Target, a transposase IS110-like N-terminal domain-containing protein from Bacillota: MYDKTKYIYVGLDLHKEQHMAVIMDCFNEKLGEITFQNKPSEFGKLIAKCKKYCTNGKGIVFALENSYGYGTWLIERGHIVKDVNPALSYAC

Starting design, a 94-residue minibinder: SSKKLPISDKDRDETREILKMVIQFFKDILGNPPVAQALKNFSENEFDNIEVDEDDEDDDDDDDDDEDNPVFKKYLKKALKKMDLIWAKVMKAQ

Here is the predicted structure of the unmutated complex.
């Protein structure tokens, strides 16, 4: 499962009602950033924006900045995989 | 409506994939199972009935660098709007 070039990385800074996402490639280059709110359409827009960077079927790795216990999630082909390899989260 | 726009199987599947990821966010990241279950029920039982036409809104945010599939954008936006209504109803009941 580990090949960092197969993923883009999204750092999430979650708050009570408004959140920040920073989209990065596997080389830690910033591709974009977006603020979003706690409703489904805001998450959908975030995911749609992230998928624009997912050439050749790349997956998406979400890394939560401010929460222990949420871990790092891997999204590939519509599946979020909890408790992914720490090396994937570090490569962000 | 009389101006229905056809959606490809690819775009419908892409939309469903995004909806599944939204459902997963509410379940695993936000930890809100009632919302996640209601959105899942929508995705499984009502999503296939969504239709779009020329008058439906597409993505109207300030990011205008991708206009290669306006039908897909309308379809996704309409599906997400329905999810927002469901979310608001469930949150109000909590």
């Amino acid at each position: 499962m580990y090949d960092k070039t197969k993923y883009i990385y999204v750092g999430l800074d979650l708050h009570k009602e408004q959140h920040m996402a920073v989209i990065m490639d596997c080389f830690n280059e910033k591709l974009g950033e977006i603020t979003f709110q706690n409703k489904p359409s805001e998450f959908g827009k975030l995911i749609a924006k992230c998928k624009k960077y997912c050439t050749n079927g790349k997956g998406i790795v979400f890394a939560l900045e401010n929460s222990y216990g949420y871990g790092t999630w891997l999204i590939e082909r519509g599946h979020i995989v909890k408790d992914v390899n720490p090396a994937l989260s570090y490569a962000c | 409506s009389s101006k229905k726009l056809p959606i490809s199987d690819k775009d419908r599947d892409e939309t469903r994939e995004i909806l599944k990821m939204v459902i997963q966010f509410f379940k695993d990241i936000l930890g809100n199972p009632p919302v996640a279950q209601a959105l899942k029920n929508f995705s499984e039982n009502e999503f296939d009935n969504i239709e779009v036409d020329e008058d439906d809104e597409d993505d109207d945010d300030d990011d205008d660098d991708d206009e290669d599939n306006p039908v897909f954008k309308k379809y996704l936006k309409k599906a997400l709007k329905k999810m927002d209504l469901i979310w608001a109803k469930v949150m109000k009941a909590q």

The site centres on a target helix that presents P40, S41, F43, G44, I47 and K51, with N38 and K39 in the preceding loop and F62, W73, I75 and I80 nearby. Binder helix 1 lays I18, M21, V22, F25, F26 and I29 against this largely nonpolar surface, while its E14 and E17 form salt bridges with target K51. Binder L39 in helix 2 and L80, M83, D84 and W87 in helix 3 gather around target P40 and S41. All structures and outcomes here come from computational prediction and assessment of the interface, not from measurement. Each mutant is made from, and compared with, the best design so far, called the template.

With Q24K, affinity for the target is predicted to stay about the same. Binder Q24, in helix 1, rests against target I80, whereas the lysine finds no lasting partner. The salt bridge from binder E17 to target K51 also disappears, suggesting that neither contact contributes much. The starting design remains the template.

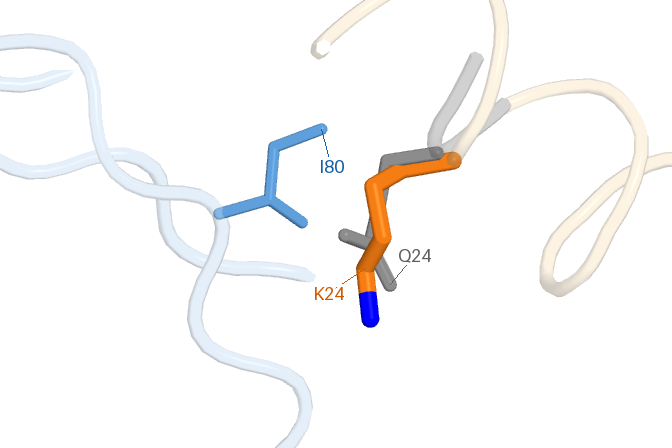
Q24K beside target I80, with the old side chain in gray, the new one in orange and target residues in blue. These views use one predicted model apiece and draw its polar contacts as dashes; the text counts only contacts that most of the models share.

The combination of I18L, F25L, F26G and L30F appears detrimental to modelled binding and is not retained. Along helix 1, L18 exchanges target K51 for A48, L25 adds target F62 to F43, and F30 settles against target N38 and F43. Glycine at 26 gives up the packing on target K39 and P40. The binder shifts, losing further contacts through E17, Q24 and L39. Replacing an interface ring with helix-weakening glycine is a plausible cause, although this mutant does not isolate it.

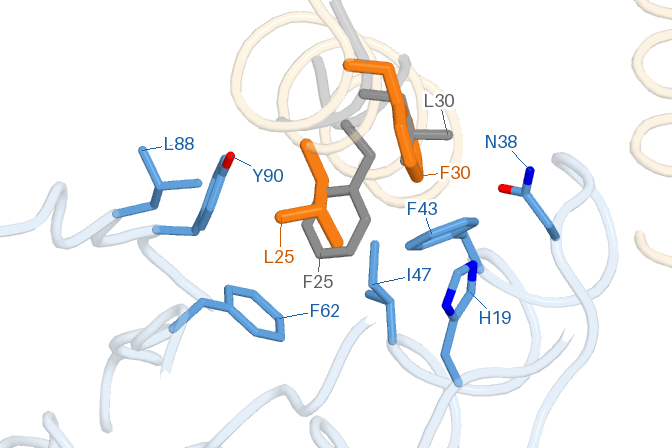
F25L and L30F, with target N38, F43, I47 and F62.

Relative to the template, E17M, K20R, M21I and L30S together keep predicted affinity near baseline. In binder helix 1, M17 still meets target G78 but forfeits the hydrogen bond to its backbone and the salt bridge to K51. Binder I21 keeps target I47 and I75 and adds I80, which binder R20 grazes, and S30 hydrogen-bonds to target N38. These changes may offset one another or each be small, and none is kept.

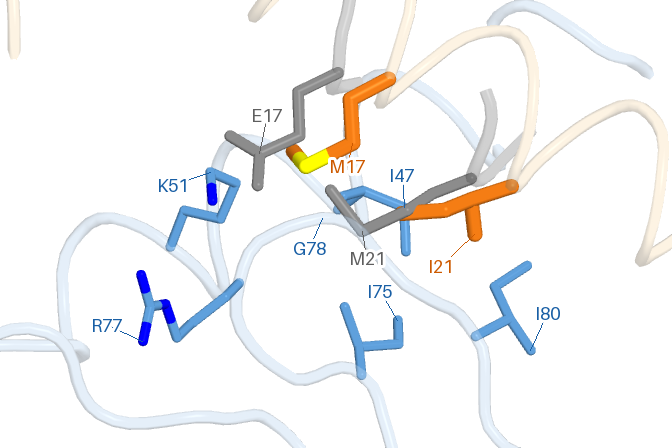
M21I and E17M, with target I47, K51, I75, G78 and I80.

The mutant bearing D28N, L30F and D66E is classed as affinity-neutral by prediction and is set aside. Binder position 28 stays at the rim near target W73, and loop position 66 remains unengaged. Where L30 only brushes target N38, F30 reaches target L14, H19 and F43, so additional packing does not necessarily bring a gain.

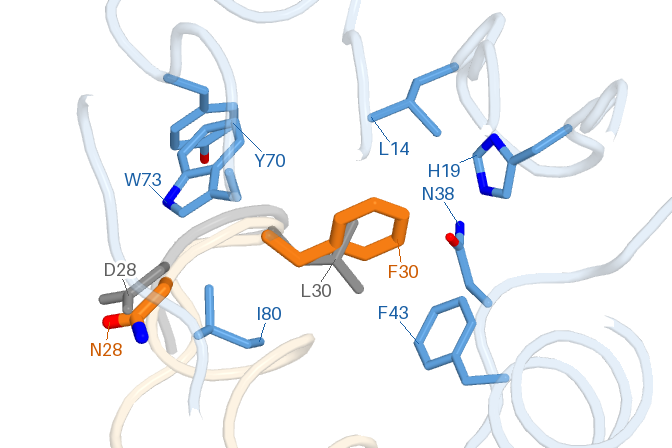
L30F and D28N, with target L14, H19, N38, F43 and W73.

Introduced alone, F26A compromises the computed affinity and is dropped. The phenylalanine covers target K39 and P40, which alanine is too short to engage steadily. Binder L39 also leaves P40, and E17 loses its salt bridge. Position 26 therefore seems to need a sizeable side chain to help enclose the proline, consistent with the glycine-containing mutant.

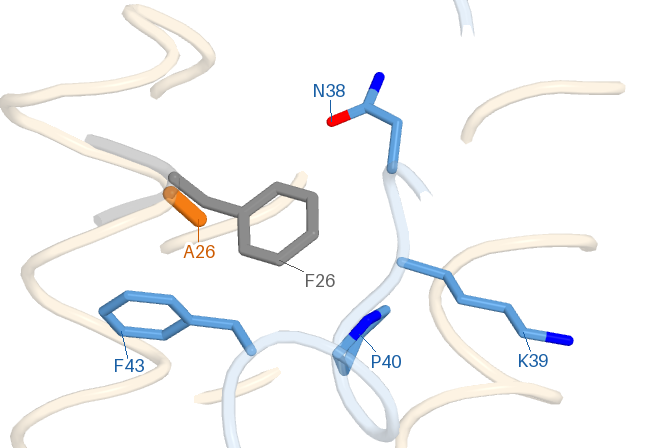
F26A, with target N38, K39, P40 and F43.

Carrying F25L, the binder is expected to attach more firmly. Phenylalanine at this helix 1 position packs only against target F43, while leucine nestles among target F43, I47, F62 and I75. The smaller, branched side chain probably fits this hydrophobic patch better than a flat ring, a benefit apparently masked by its companions in the earlier combination. F25L enters the template.

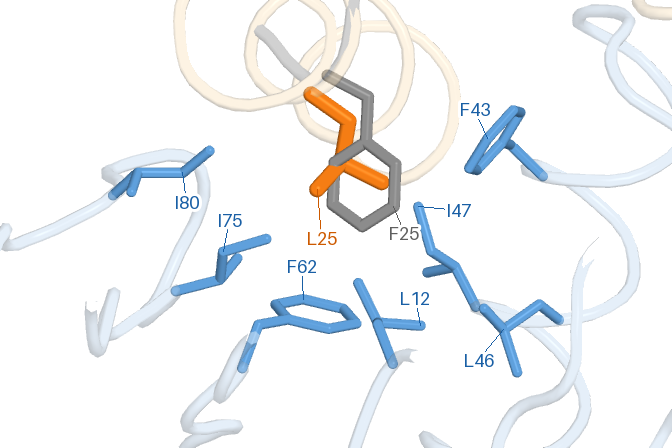
F25L, with target F43, I47, F62 and I75.

When I18V, L25I, L39H and L80Q are combined, predicted affinity falls steeply, and the template stands. In the template, I18 lies along target G44, I47, A48 and K51, L25 occupies the patch around target F43, L39 meets target P40, and L80 covers target S41 and G44. The mutant cannot be placed reliably, so its contacts are unknown. Reshaping nonpolar side chains in helix 1 while adding polar ones to helices 2 and 3 may disturb too much packing at once.

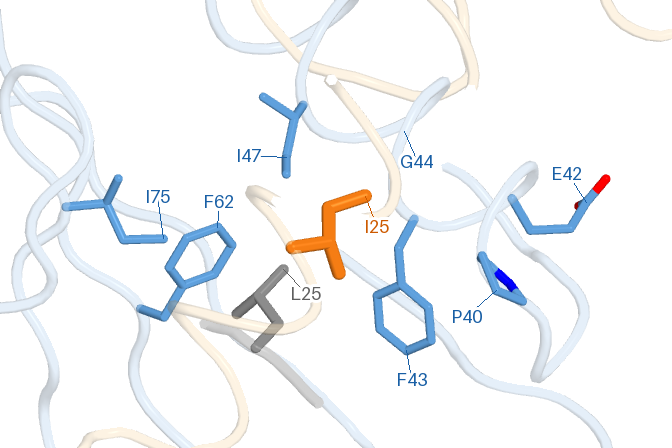
L25I overlaid on the template pose, with target F43, I47, F62 and I75.

Together, D28H, L30V and D84T appear inconsequential for predicted binding and are not adopted. Binder H28 engages target W73, I80 and K82, and V30 adds target N38 to F43, while the E17 salt bridge is lost. In helix 3, T84 gives up the aspartate's packing on target K39 and S41 but preserves hydrogen bonding to the S41 backbone and side chain, which may be why it is tolerated.

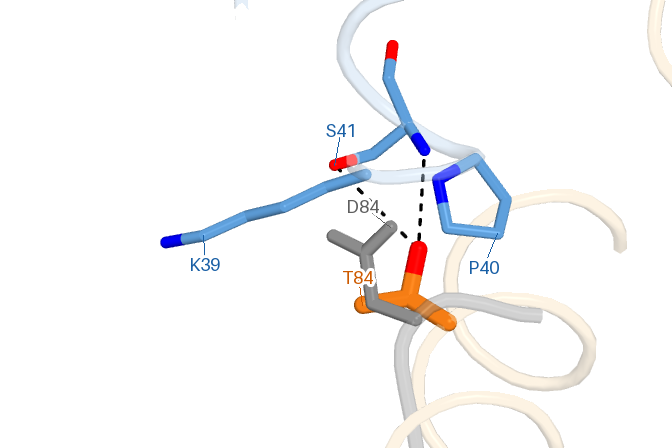
D84T, with target K39, P40 and S41.

Against the same template, D84F greatly lowers computed affinity and is discarded. Aspartate probably suits target S41 because, near the start of a helix, an exposed backbone amide and a serine hydroxyl can each donate to a carboxylate. Phenylalanine cannot accept these bonds and is much bulkier. This is a likely explanation, though no dependable bound arrangement emerges to confirm it.

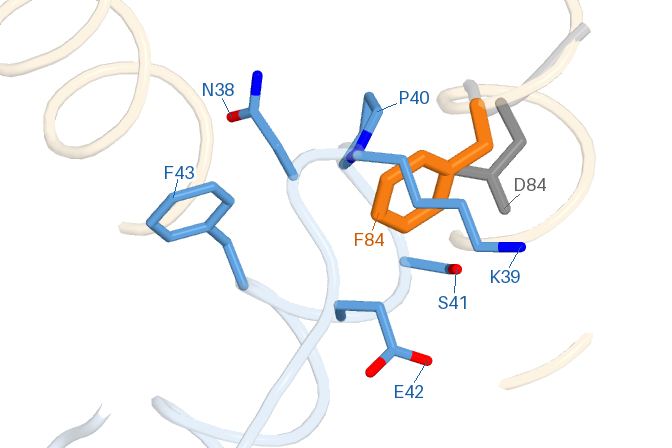
D84F overlaid on the template pose, with target K39, P40, S41 and E42.

I29E falls in the affinity-neutral class of predictions, leaving the template unchanged. The glutamate, in helix 1, keeps the isoleucine's contacts with target L64 and W73 and adds hydrogen bonds to target N66 and W73, while binder L25 loses target I47. The new bonds may only repay the cost of partly shielding a charge from water.

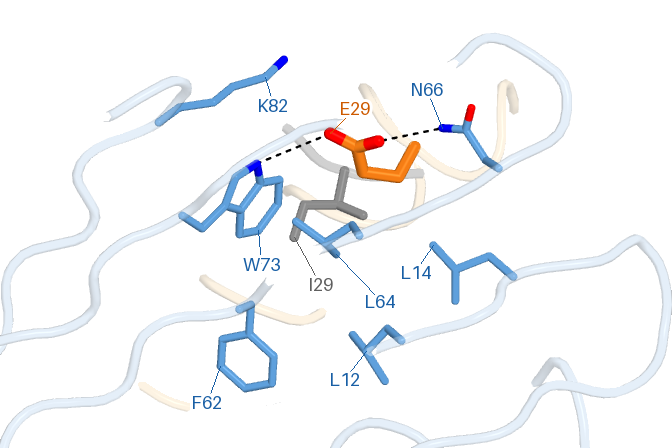
I29E, with target L64, N66 and W73.

Placed in the binder, M21R gives a reduced modelled affinity and is not kept. The methionine, in helix 1, lies against target I47 and I75. Arginine retains I47 but trades I75 for target Y90, and binder E17 and I29 lose target K51 and W73, respectively. A long, charged side chain seems poorly matched to this aliphatic surface.

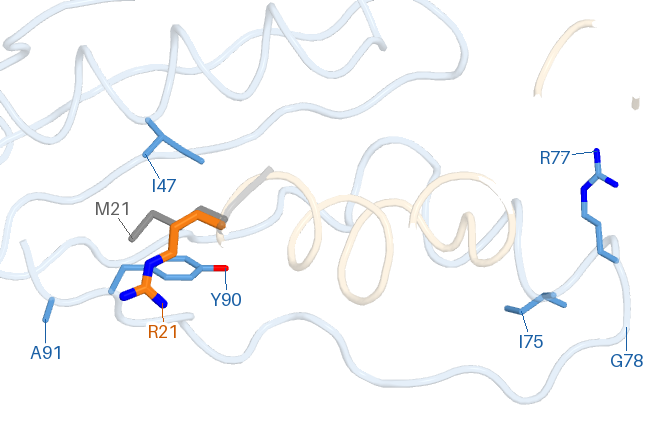
M21R, with target I47, I75 and Y90.

With M21V instead, the binder is predicted to hold the target about as firmly as the template does. Valine maintains the contacts with target I47 and I75, although binder L25 slips off I47. Taken with the isoleucine and arginine mutants, this suggests that nonpolar character matters more than length at position 21. The template keeps methionine.

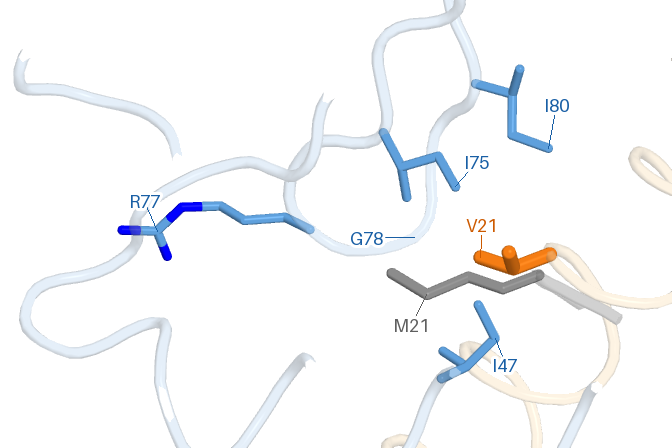
M21V, with target I47, I75 and I80.

On introduction of D28P, affinity is expected to decrease, and the mutation is left out. Binder D28 only skims target W73 and I80, and the proline makes a similarly faint contact with target Y70. Elsewhere, binder E17, I18 and I29 lose target K51, G44 and W73, respectively, while binder V22, F26 and I29 gain target I47, N38 and L14. Proline has no amide hydrogen with which to continue a helix, so the penalty more likely reflects distortion of helix 1 than the loss of the aspartate's own contacts.

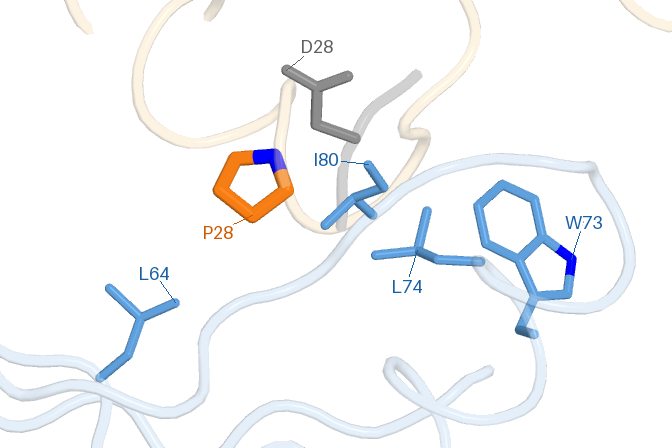
D28P, with target L64, W73, L74 and I80.

The set of Q24K, F26M, D28Q and D63E appears beneficial to modelled binding. Binder M26 preserves the ring's contacts with target K39, P40 and F43, so aromaticity seems unnecessary there. Q28 packs against target I80 as K24 releases it, and loop residue E63 just reaches target K52. Binder I29 and L30 gain target L14 and N38, respectively, while E17 loses its salt bridge and I18 loses target G44. The contacts do not single out a cause, and all four mutations pass into the template.

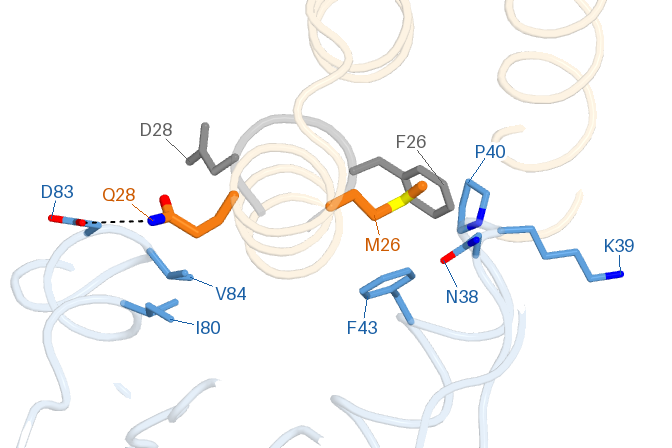
F26M and D28Q, with target K39, P40, F43 and I80.

Compared with the updated template, V22W, L25M and D84H sharply lower predicted affinity, and none is retained. Before mutation, binder V22 sits against target P40 and F43, L25 against target F43 and F62, and D84 hydrogen-bonds to target S41. The mutant's position on the target is too uncertain to assign contacts. Tryptophan may be too large for the space that valine fills, and histidine may fail to reproduce the aspartate's bonding geometry, but the effects cannot be separated.

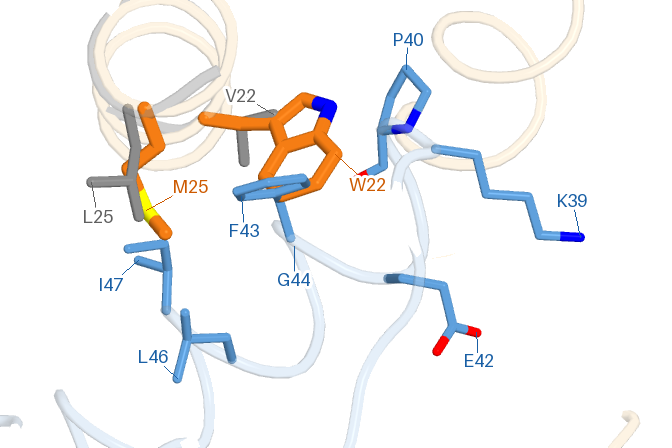
L25M and V22W overlaid on the template pose, with target P40, F43, G44 and I47.

The mutant with V22T, L85A and A88D is classed as affinity-enhancing by prediction. Threonine, close to valine in size and shape, keeps target P40 and F43 and adds G44. In helix 3, position 85 has no persistent partner before or after, and D88 comes lightly into contact with target K39, whose charge it complements. Binder I18 also gains target A48, while D84 ceases to pack against target K39. A closer seating of helix 1 or the added charge attraction could contribute, though neither is tested alone. All three mutations join the template.

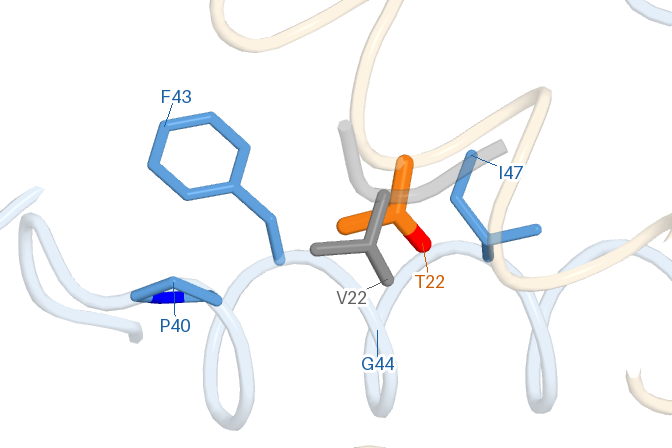
V22T, with target P40, F43, G44 and I47.

Introduced into this template, D84S severely compromises computed affinity and is rejected. Serine keeps the hydrogen bond to the backbone of target S41 but loses the one to its side chain, and it packs against target P40 instead of S41. Binder L39 and W87 let go of target P40 and N38, respectively, and new contacts from binder M21 to target K51 and from L25 to target L12 and Y90 do not appear to compensate. Since the earlier threonine-containing mutant keeps both bonds and is tolerated, the paired hydrogen bonds may matter more than the negative charge.

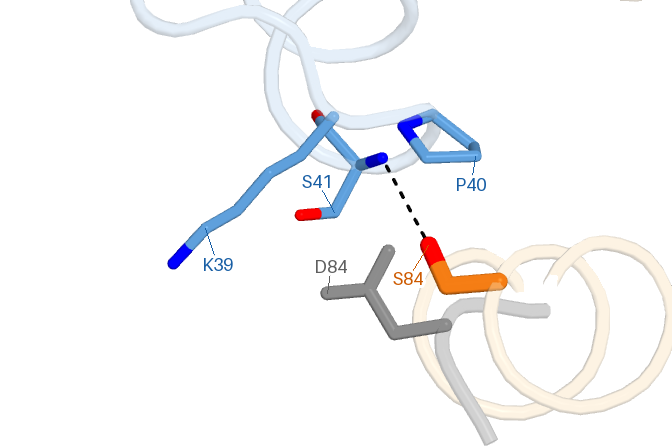
D84S, with target K39, P40 and S41.

Carrying T22D, L25K and D61E, the binder is predicted to attach far less firmly, so the template is kept. Binder T22 ordinarily rests on target P40, F43 and G44, and L25 on target F43 and F62, while loop residue D61 has no regular partner. No trustworthy model of the mutant complex is obtained. The probable cause is the placement of two charges against a nonpolar surface, with the conservative loop mutation less likely to matter.

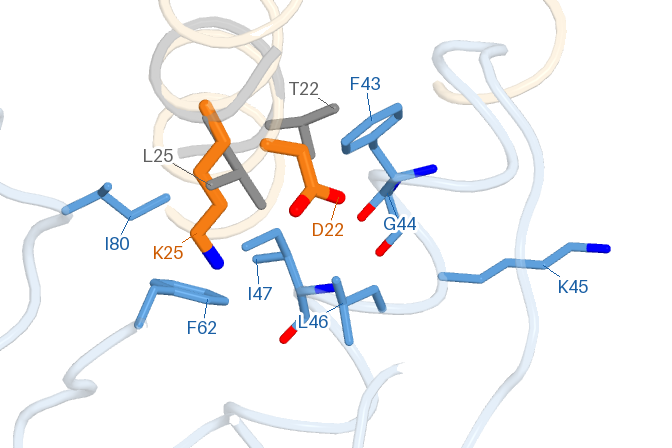
L25K and T22D overlaid on the template pose, with target F43, G44, I47 and F62.

The best design overall is the last template, which carries V22T, Q24K, F25L, F26M, D28Q, D63E, L85A and A88D. It is predicted to bind far better than the starting design, and its interface is modelled with confidence.

Final design: SSKKLPISDKDRDETREILKMTIKLMKQILGNPPVAQALKNFSENEFDNIEVDEDDEDDDDDEDDDEDNPVFKKYLKKALKKMDAIWDKVMKAQ

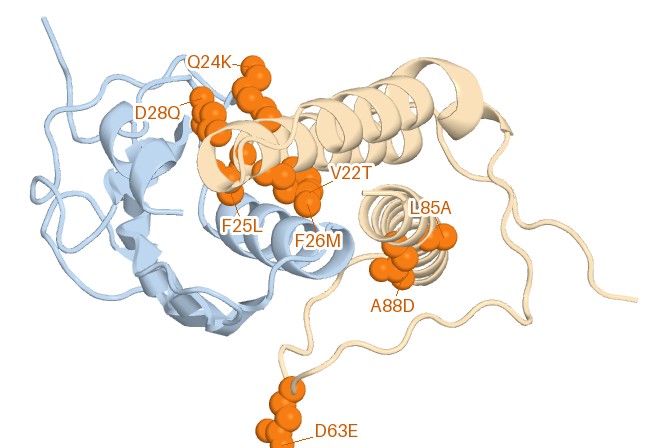
The final complex, with the target in pale blue, the binder in pale orange and the side chains that differ from the start as orange spheres.

The predictions favor a binder that covers the nonpolar face formed by target P40, F43, I47 and F62 with side chains of well-matched size. On binder helix 1, I18 lies along target I47, A48 and K51, and position 21 accepts methionine, valine or, in combination, isoleucine against target I47. Position 22 suits a small, branched residue such as threonine or valine. Leucine is preferred to phenylalanine at 25, the only gain traced to a single mutation, and position 26 calls for a sizeable nonpolar residue such as methionine or phenylalanine. Binder L39, L80, M83 and W87 complete the enclosure of target P40 and S41, although none is varied alone.

The main polar preference is at binder position 84, where the models favor hydrogen bonds to both the backbone and the side chain of target S41, as aspartate and threonine provide. Binder positions 24, 28, 29 and 30 are more permissive, and the salt bridge from E17 to target K51 appears dispensable, while that from E14 persists in the final design. The predictions disfavor arginine at 21, truncation at 26, proline at 28, and serine or phenylalanine at 84. On the less direct evidence of combined mutations, they also argue against charge at 22 and 25, a bulky ring at 22, and polar replacements for L39 and L80.